The target is a bacterial transcriptional repressor of the LexA family. Its binding site was mostly helical, with a few loop residues, and the binder was a helical miniprotein of 90 residues.

Target sequence: MNLTFTERQGQFLAYIHQYSLVNGCTPAEADMQRFFQITPPSVHSMVLTLERRGFIRRVAGQARSITLAIAPESLPSLLRVQPTSGQT

Starting binder: SNLSKKDRKLAESFLEGFDKVLKENGLDANNKKDVAKALKLLRENPAYDEPVDFFMEMYDKLYIEKYRHISDHKEITLLVVRYLKKEVAQ

Modelled complex:
Amino acid sequence: MNLTFTERQGQFLAYIHQYSLVNGCTPAEADMQRFFQITPPSVHSMVLTLERRGFIRRVAGQARSITLAIAPESLPSLLRVQPTSGQT
Amino acid sequence: SNLSKKDRKLAESFLEGFDKVLKENGLDANNKKDVAKALKLLRENPAYDEPVDFFMEMYDKLYIEKYRHISDHKEITLLVVRYLKKEVAQ
Repeated sequence: MNLTFTERQGQFLAYIHQYSLVNGCTPAEADMQRFFQITPPSVHSMVLTLERRGFIRRVAGQARSITLAIAPESLPSLLRVQPTSGQT
Repeated sequence: SNLSKKDRKLAESFLEGFDKVLKENGLDANNKKDVAKALKLLRENPAYDEPVDFFMEMYDKLYIEKYRHISDHKEITLLVVRYLKKEVAQ
């Protein structure tokens, strides 16, 4: 498969997909900060890039509004798994 | 000099694209608002996706190591750009 996103972009997309499957809602930017262990500006930069590339859709200023705009079958395996709702 | 060969190439690519955006848009490299705008504009060019990813990785690293006391992300962005300029000049 000839994918146009970078390796890092692919990991963010895979996380968004997997988070949504597990939790029944899309991740907030804070969830991504915690999972990837990066700063808020870094998460926001990636979200803006993914939106501009057409890989996601979102509503600016609305939390948990990110949706995938590409087929889940084209996503890489998530290299790091840290579910935010997995407490028992 | 603290950058690997691969990281040096990414830093040089980032700086080349970043400086081009500053020039084309009449933005001041010493103004934190202009630097933040230039970064936003550079993110719109997919040819720079990897250089921008590298820049943000360096941003995160330097925030932890040096800039935790700074709350203004535009100021940190400017400082990280200056750090990379110094590193590639060595």

On the target, the site comprised R8, Q9, P41, S42, S45, M46, T49, R52 and R53 in helices, and T6, I38 and T39 in loops. Each mutant was made from the baseline, meaning the best design up to that point, and compared with it. All structures and binding effects were computed, and none was tested experimentally.

## Mutant 1: D60T

Against the baseline, D60T lost heavily on predicted affinity. D60, in binder helix 3, had rested against target I38 and hydrogen-bonded to target S42 and to both the side chain and backbone of target T39. The mutant could not be placed on the target with confidence. Threonine, branched and uncharged, probably could not sustain the carboxylate's network, and D60 stayed.

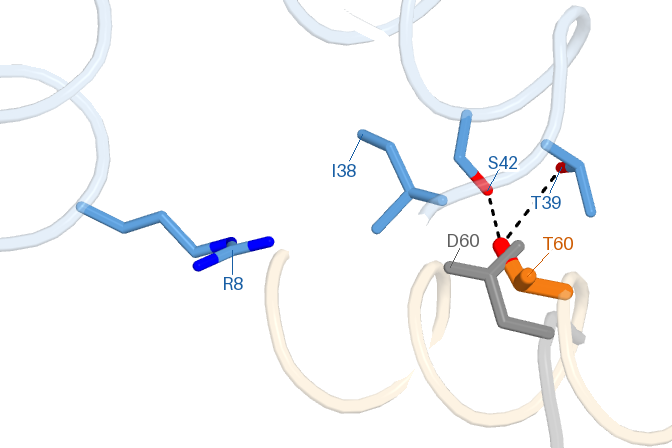
D60T beside target R8, I38, T39 and S42, with the old side chain in gray, the new one in orange and target residues in blue. These views use one predicted model apiece and draw its polar contacts as dashes; the text goes by what most predictions agree on, which may be fewer bonds.

## Mutant 2: K40R

The computed verdict on K40R was essentially unchanged binding. Neither lysine nor arginine made a lasting target contact from this spot in binder helix 2, which likely explains the tie. The edit was not kept.

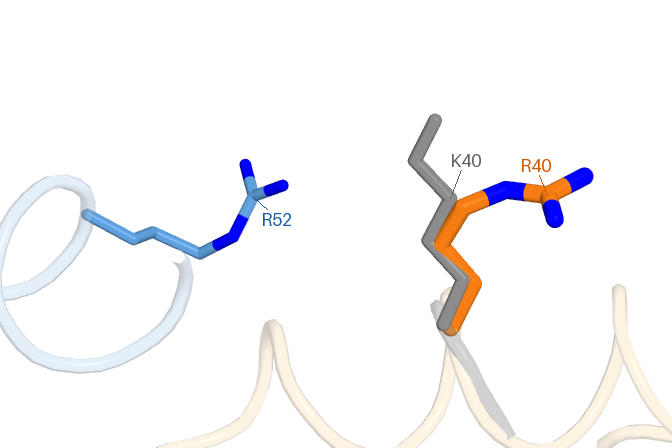
K40R shown with target R52.

## Mutant 3: Y59H

There was reason to expect that Y59H would weaken binding. The tyrosine in binder helix 3 had lain against target T39 and P41, whereas the mutant had no reliable bound arrangement. A smaller, more polar ring may have covered that patch less well. Y59 was retained.

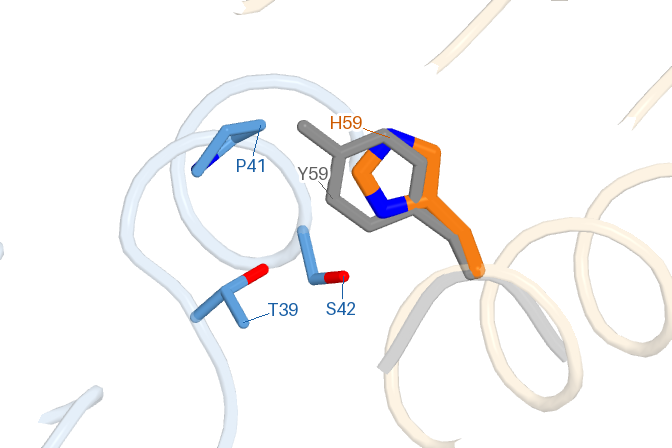
Y59H overlaid on the earlier design's pose, with target T39, P41 and S42.

## Mutant 4: E44Q

The E44Q mutant roughly tied with the baseline on predicted affinity. Both glutamate and glutamine only grazed target R52 from binder helix 2, so the charge apparently contributed little in this design. The baseline kept E44.

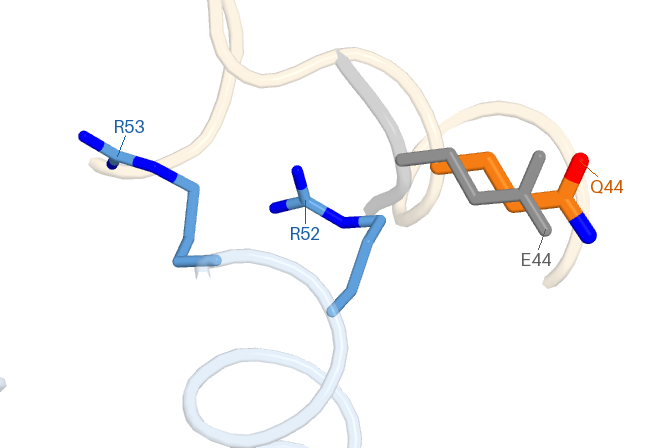
E44Q shown with target R52 and R53.

## Mutant 5: P46W

For P46W, the modeled verdict was improved binding. The proline, in a binder loop, had scarcely reached target R53, while tryptophan lay against both R53 and F55 of the target. That added contact may have supplied the gain, although binder M56 lost its packing with target P41 and S45. P46W entered the baseline.

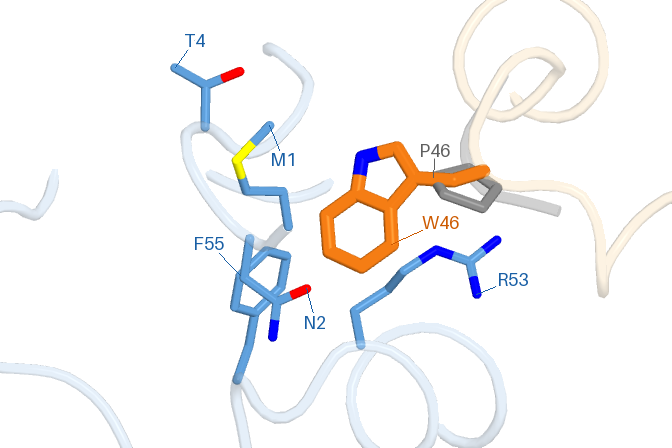
P46W shown with target M1, N2, T4, R53 and F55.

## Mutant 6: E57G

E57G was expected to make binding weaker. E57, in binder helix 3, had lain alongside target R8 and formed a salt bridge with it, but glycine made only glancing contact. The lost charge pair was the likely cost, perhaps compounded by glycine's tendency to loosen helices. The edit was dropped.

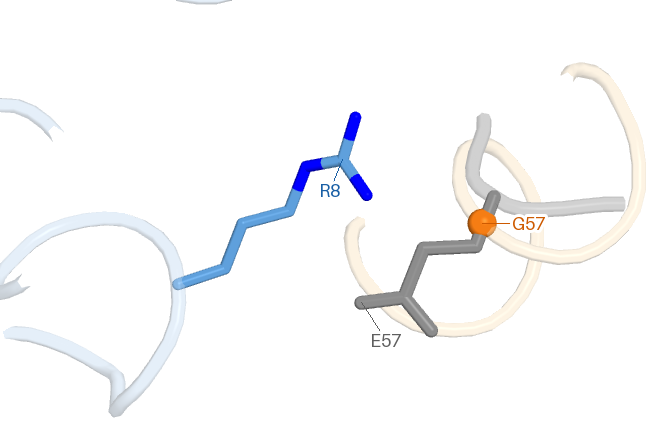
E57G shown with target R8.

## Mutant 7: D53P

Against the baseline, D53P fell far behind on predicted affinity. Binder D53 had hydrogen-bonded to target T6 and pressed against target R8, and the mutant gave no trustworthy placement. Proline cannot make that hydrogen bond and may also have distorted helix 3, so either effect could have contributed. D53 stayed.

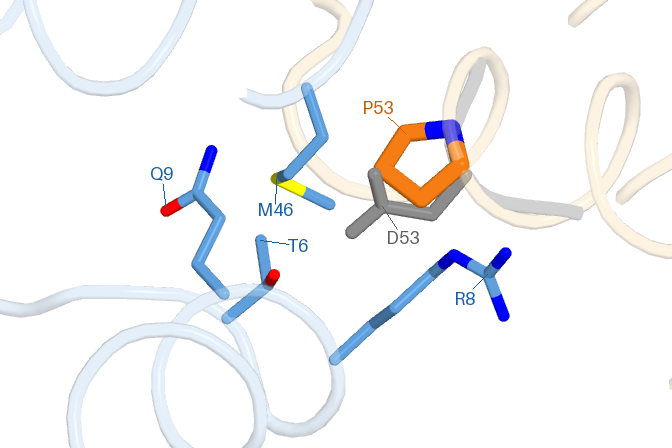
D53P overlaid on the earlier design's pose, with target T6, R8, Q9 and M46.

## Mutant 8: R43G

The prediction for R43G was improved binding. In the baseline, this arginine in binder helix 2 had touched and hydrogen-bonded to target S45, while its backbone bonded to target R53. Glycine kept only the backbone bond, and binder Y59 picked up packing against target P41. The contacts did not clearly explain the gain, though removing a long cation near an arginine-rich site may have helped. R43G was carried forward alongside P46W.

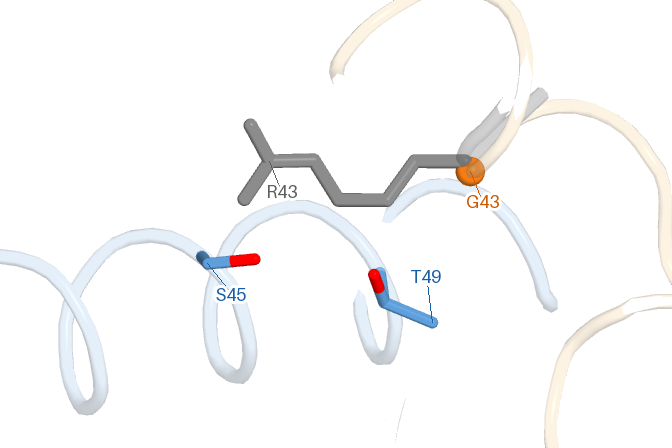
R43G shown with target S45 and T49.

## Mutant 9: M56W

There was reason to expect much stronger binding from M56W. By this stage the methionine in binder helix 3 contacted only target S42. Tryptophan spanned target P41, S42 and S45 and added a hydrogen bond to S45. The indole probably suited this patch because it combines a broad face for covering proline with an NH that can donate to serine. M56W joined the baseline.

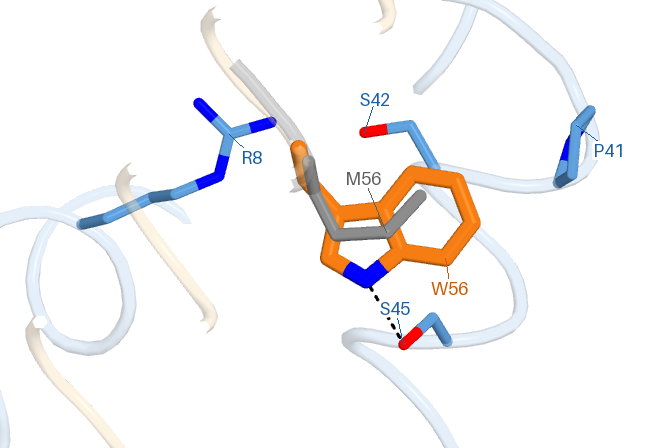
M56W shown with target R8, P41, S42 and S45.

## Mutant 10: W46E

W46E came out about level with the baseline on computed affinity. The binder's loop tryptophan now leaned only on target R53, and glutamate did the same without forming a salt bridge. An aromatic ring therefore seemed unnecessary for this contact. With no gain from the edit, W46 remained.

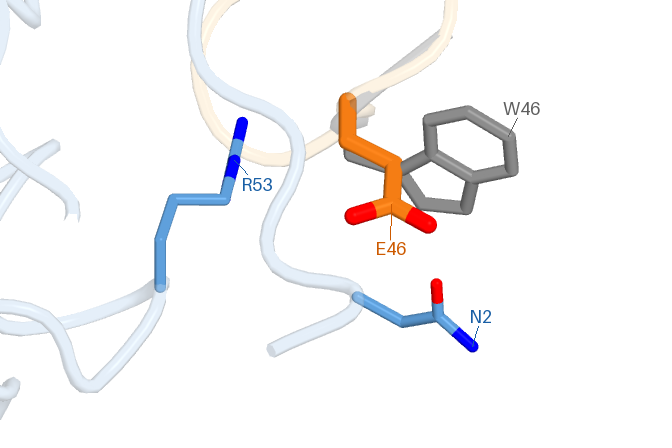
W46E shown with target N2 and R53.

## Mutant 11: D49L

The modeled verdict on D49L was sharply reduced binding. D49, in binder helix 3, had made a hydrogen bond to target Q9 and a salt bridge to target R53, whereas leucine merely rested on R53. The backbone bond from binder G43 to target R53 also disappeared, as did the contact between binder E50 and target T6. Aspartate appeared to organize a polar cluster extending beyond its own contacts, and it was retained.

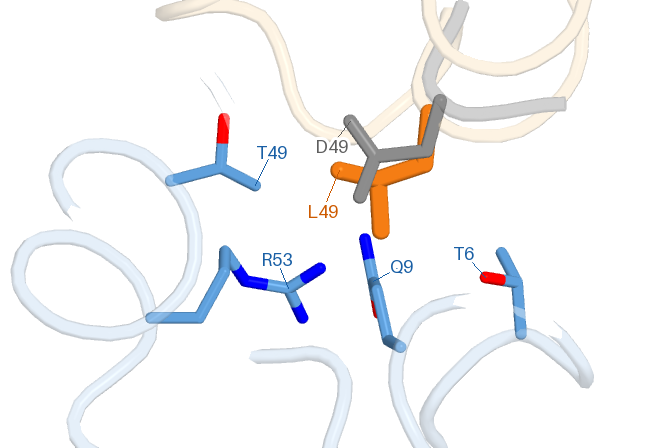
D49L shown with target T6, Q9, T49 and R53.

## Mutant 12: W56H

W56H was expected to weaken binding to the target. From binder helix 3, histidine preserved the packing against target S42 and S45 and the hydrogen bond to S45, but no longer reached target P41. Methionine had also lacked that contact just before it was replaced, suggesting that covering P41 was part of tryptophan's advantage. W56 stayed.

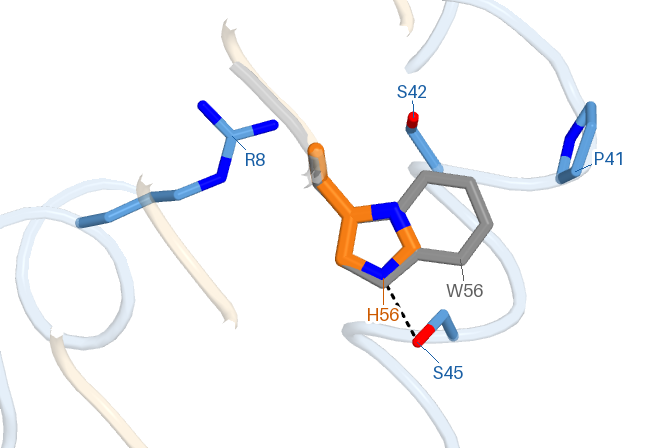
W56H shown with target R8, P41, S42 and S45.

## Mutant 13: W46P

Against the baseline, the reversion W46P roughly tied on predicted affinity. Proline in the binder loop now sat against target R53, as tryptophan had. The earlier benefit of tryptophan seemed to have faded once R43G and M56W were present, a reminder that an edit's value can depend on the rest of the design. The baseline kept W46.

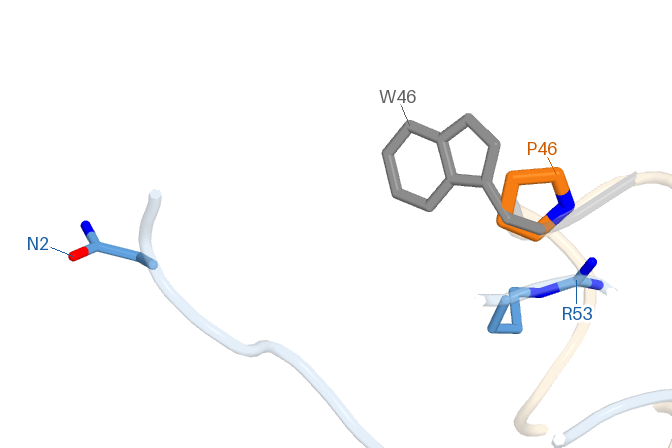
W46P shown with target N2 and R53.

## Mutant 14: H73Y

The computed verdict on H73Y was little change in binding. Histidine in binder helix 4 had contacted target P41, and tyrosine reached target P40 as well. The extra contact brought no evident benefit, and the edit was left out.

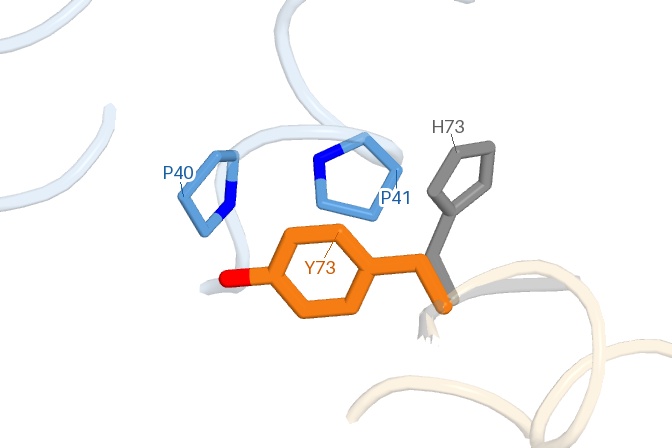
H73Y shown with target P40 and P41.

## Mutant 15: D49E

D49E was expected to make binding far weaker. Glutamate in binder helix 3 kept the hydrogen bond to target Q9 and the salt bridge to target R53, and also lay against R53. However, the backbone bond from binder G43 moved from target R53 to R52, and binder E44 lost its packing and salt bridge with target R52. The extra methylene probably rearranged the cluster. Since leucine had also cost G43 its bond to target R53, aspartate's short reach seemed to matter and charge alone was insufficient. D49 was retained.

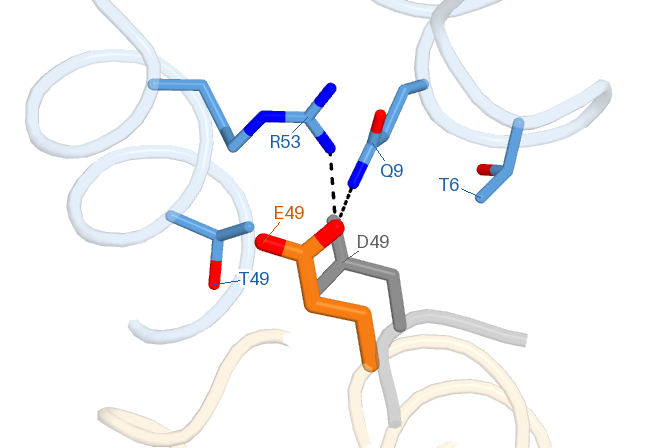
D49E shown with target T6, Q9, T49 and R53.

## Mutant 16: Y59A

The Y59A mutant lost to the baseline on predicted affinity. Tyrosine had covered target T39 and P41 from binder helix 3, while alanine held no consistent contact. Together with the histidine result, this suggested that the patch favored a large ring. The edit was discarded.

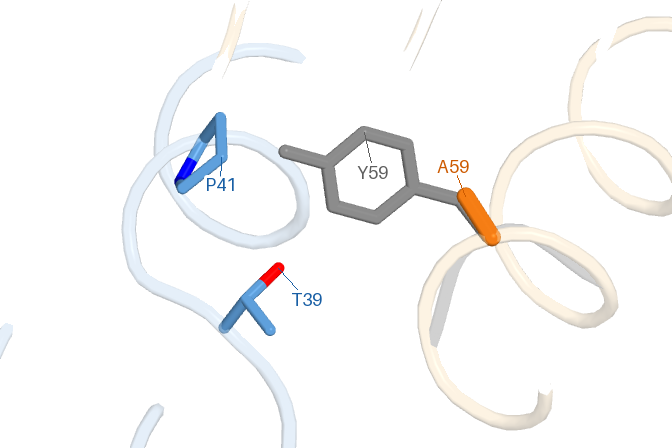
Y59A shown with target T39 and P41.

## The final design

The best design overall carried R43G, P46W and M56W. It had a confidently modeled interface and was predicted to bind far better than the starting binder.

Final binder: SNLSKKDRKLAESFLEGFDKVLKENGLDANNKKDVAKALKLLGENWAYDEPVDFFWEMYDKLYIEKYRHISDHKEITLLVVRYLKKEVAQ

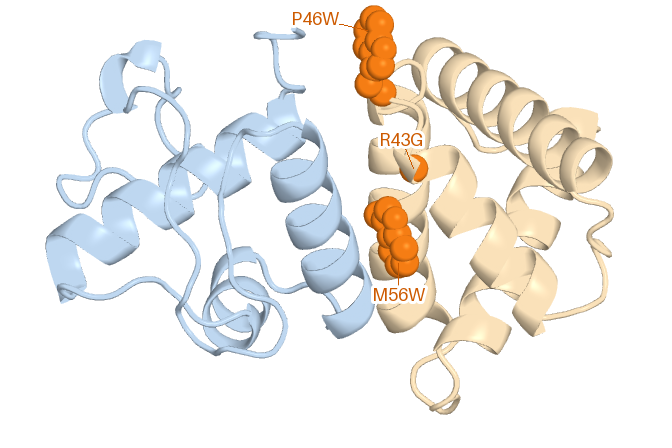
The whole final complex, with the target in pale blue, the binder in pale orange and side chains that differ from the start as orange spheres.

## What the target wants from a binder

The predictions favored an interface carried by binder helix 3, with acidic side chains facing the target's arginines and polar groups. Binder D49 engaged target Q9 and R53, binder D53 met target T6 and R8, and binder E57 paired with target R8. Binder D60 hydrogen-bonded to target T39 and S42 and, in the final design, also formed a salt bridge with target R8.

Around target P41, the models preferred large aromatics: tryptophan at binder position 56, which also hydrogen-bonded to target S45, and tyrosine at binder position 59. Elsewhere on the binder, glycine was favored over arginine at 43, where the backbone supplied the contact. Positions 40, 44 and 73 tolerated the one substitution tried at each, and 46 accepted glutamate or proline once G43 and W56 were in place.

The predictions argued against smaller side chains at binder positions 56 and 59, proline at 53, glycine at 57 and threonine at 60. They also argued against replacing binder D49 with leucine, or even with a residue as similar as glutamate.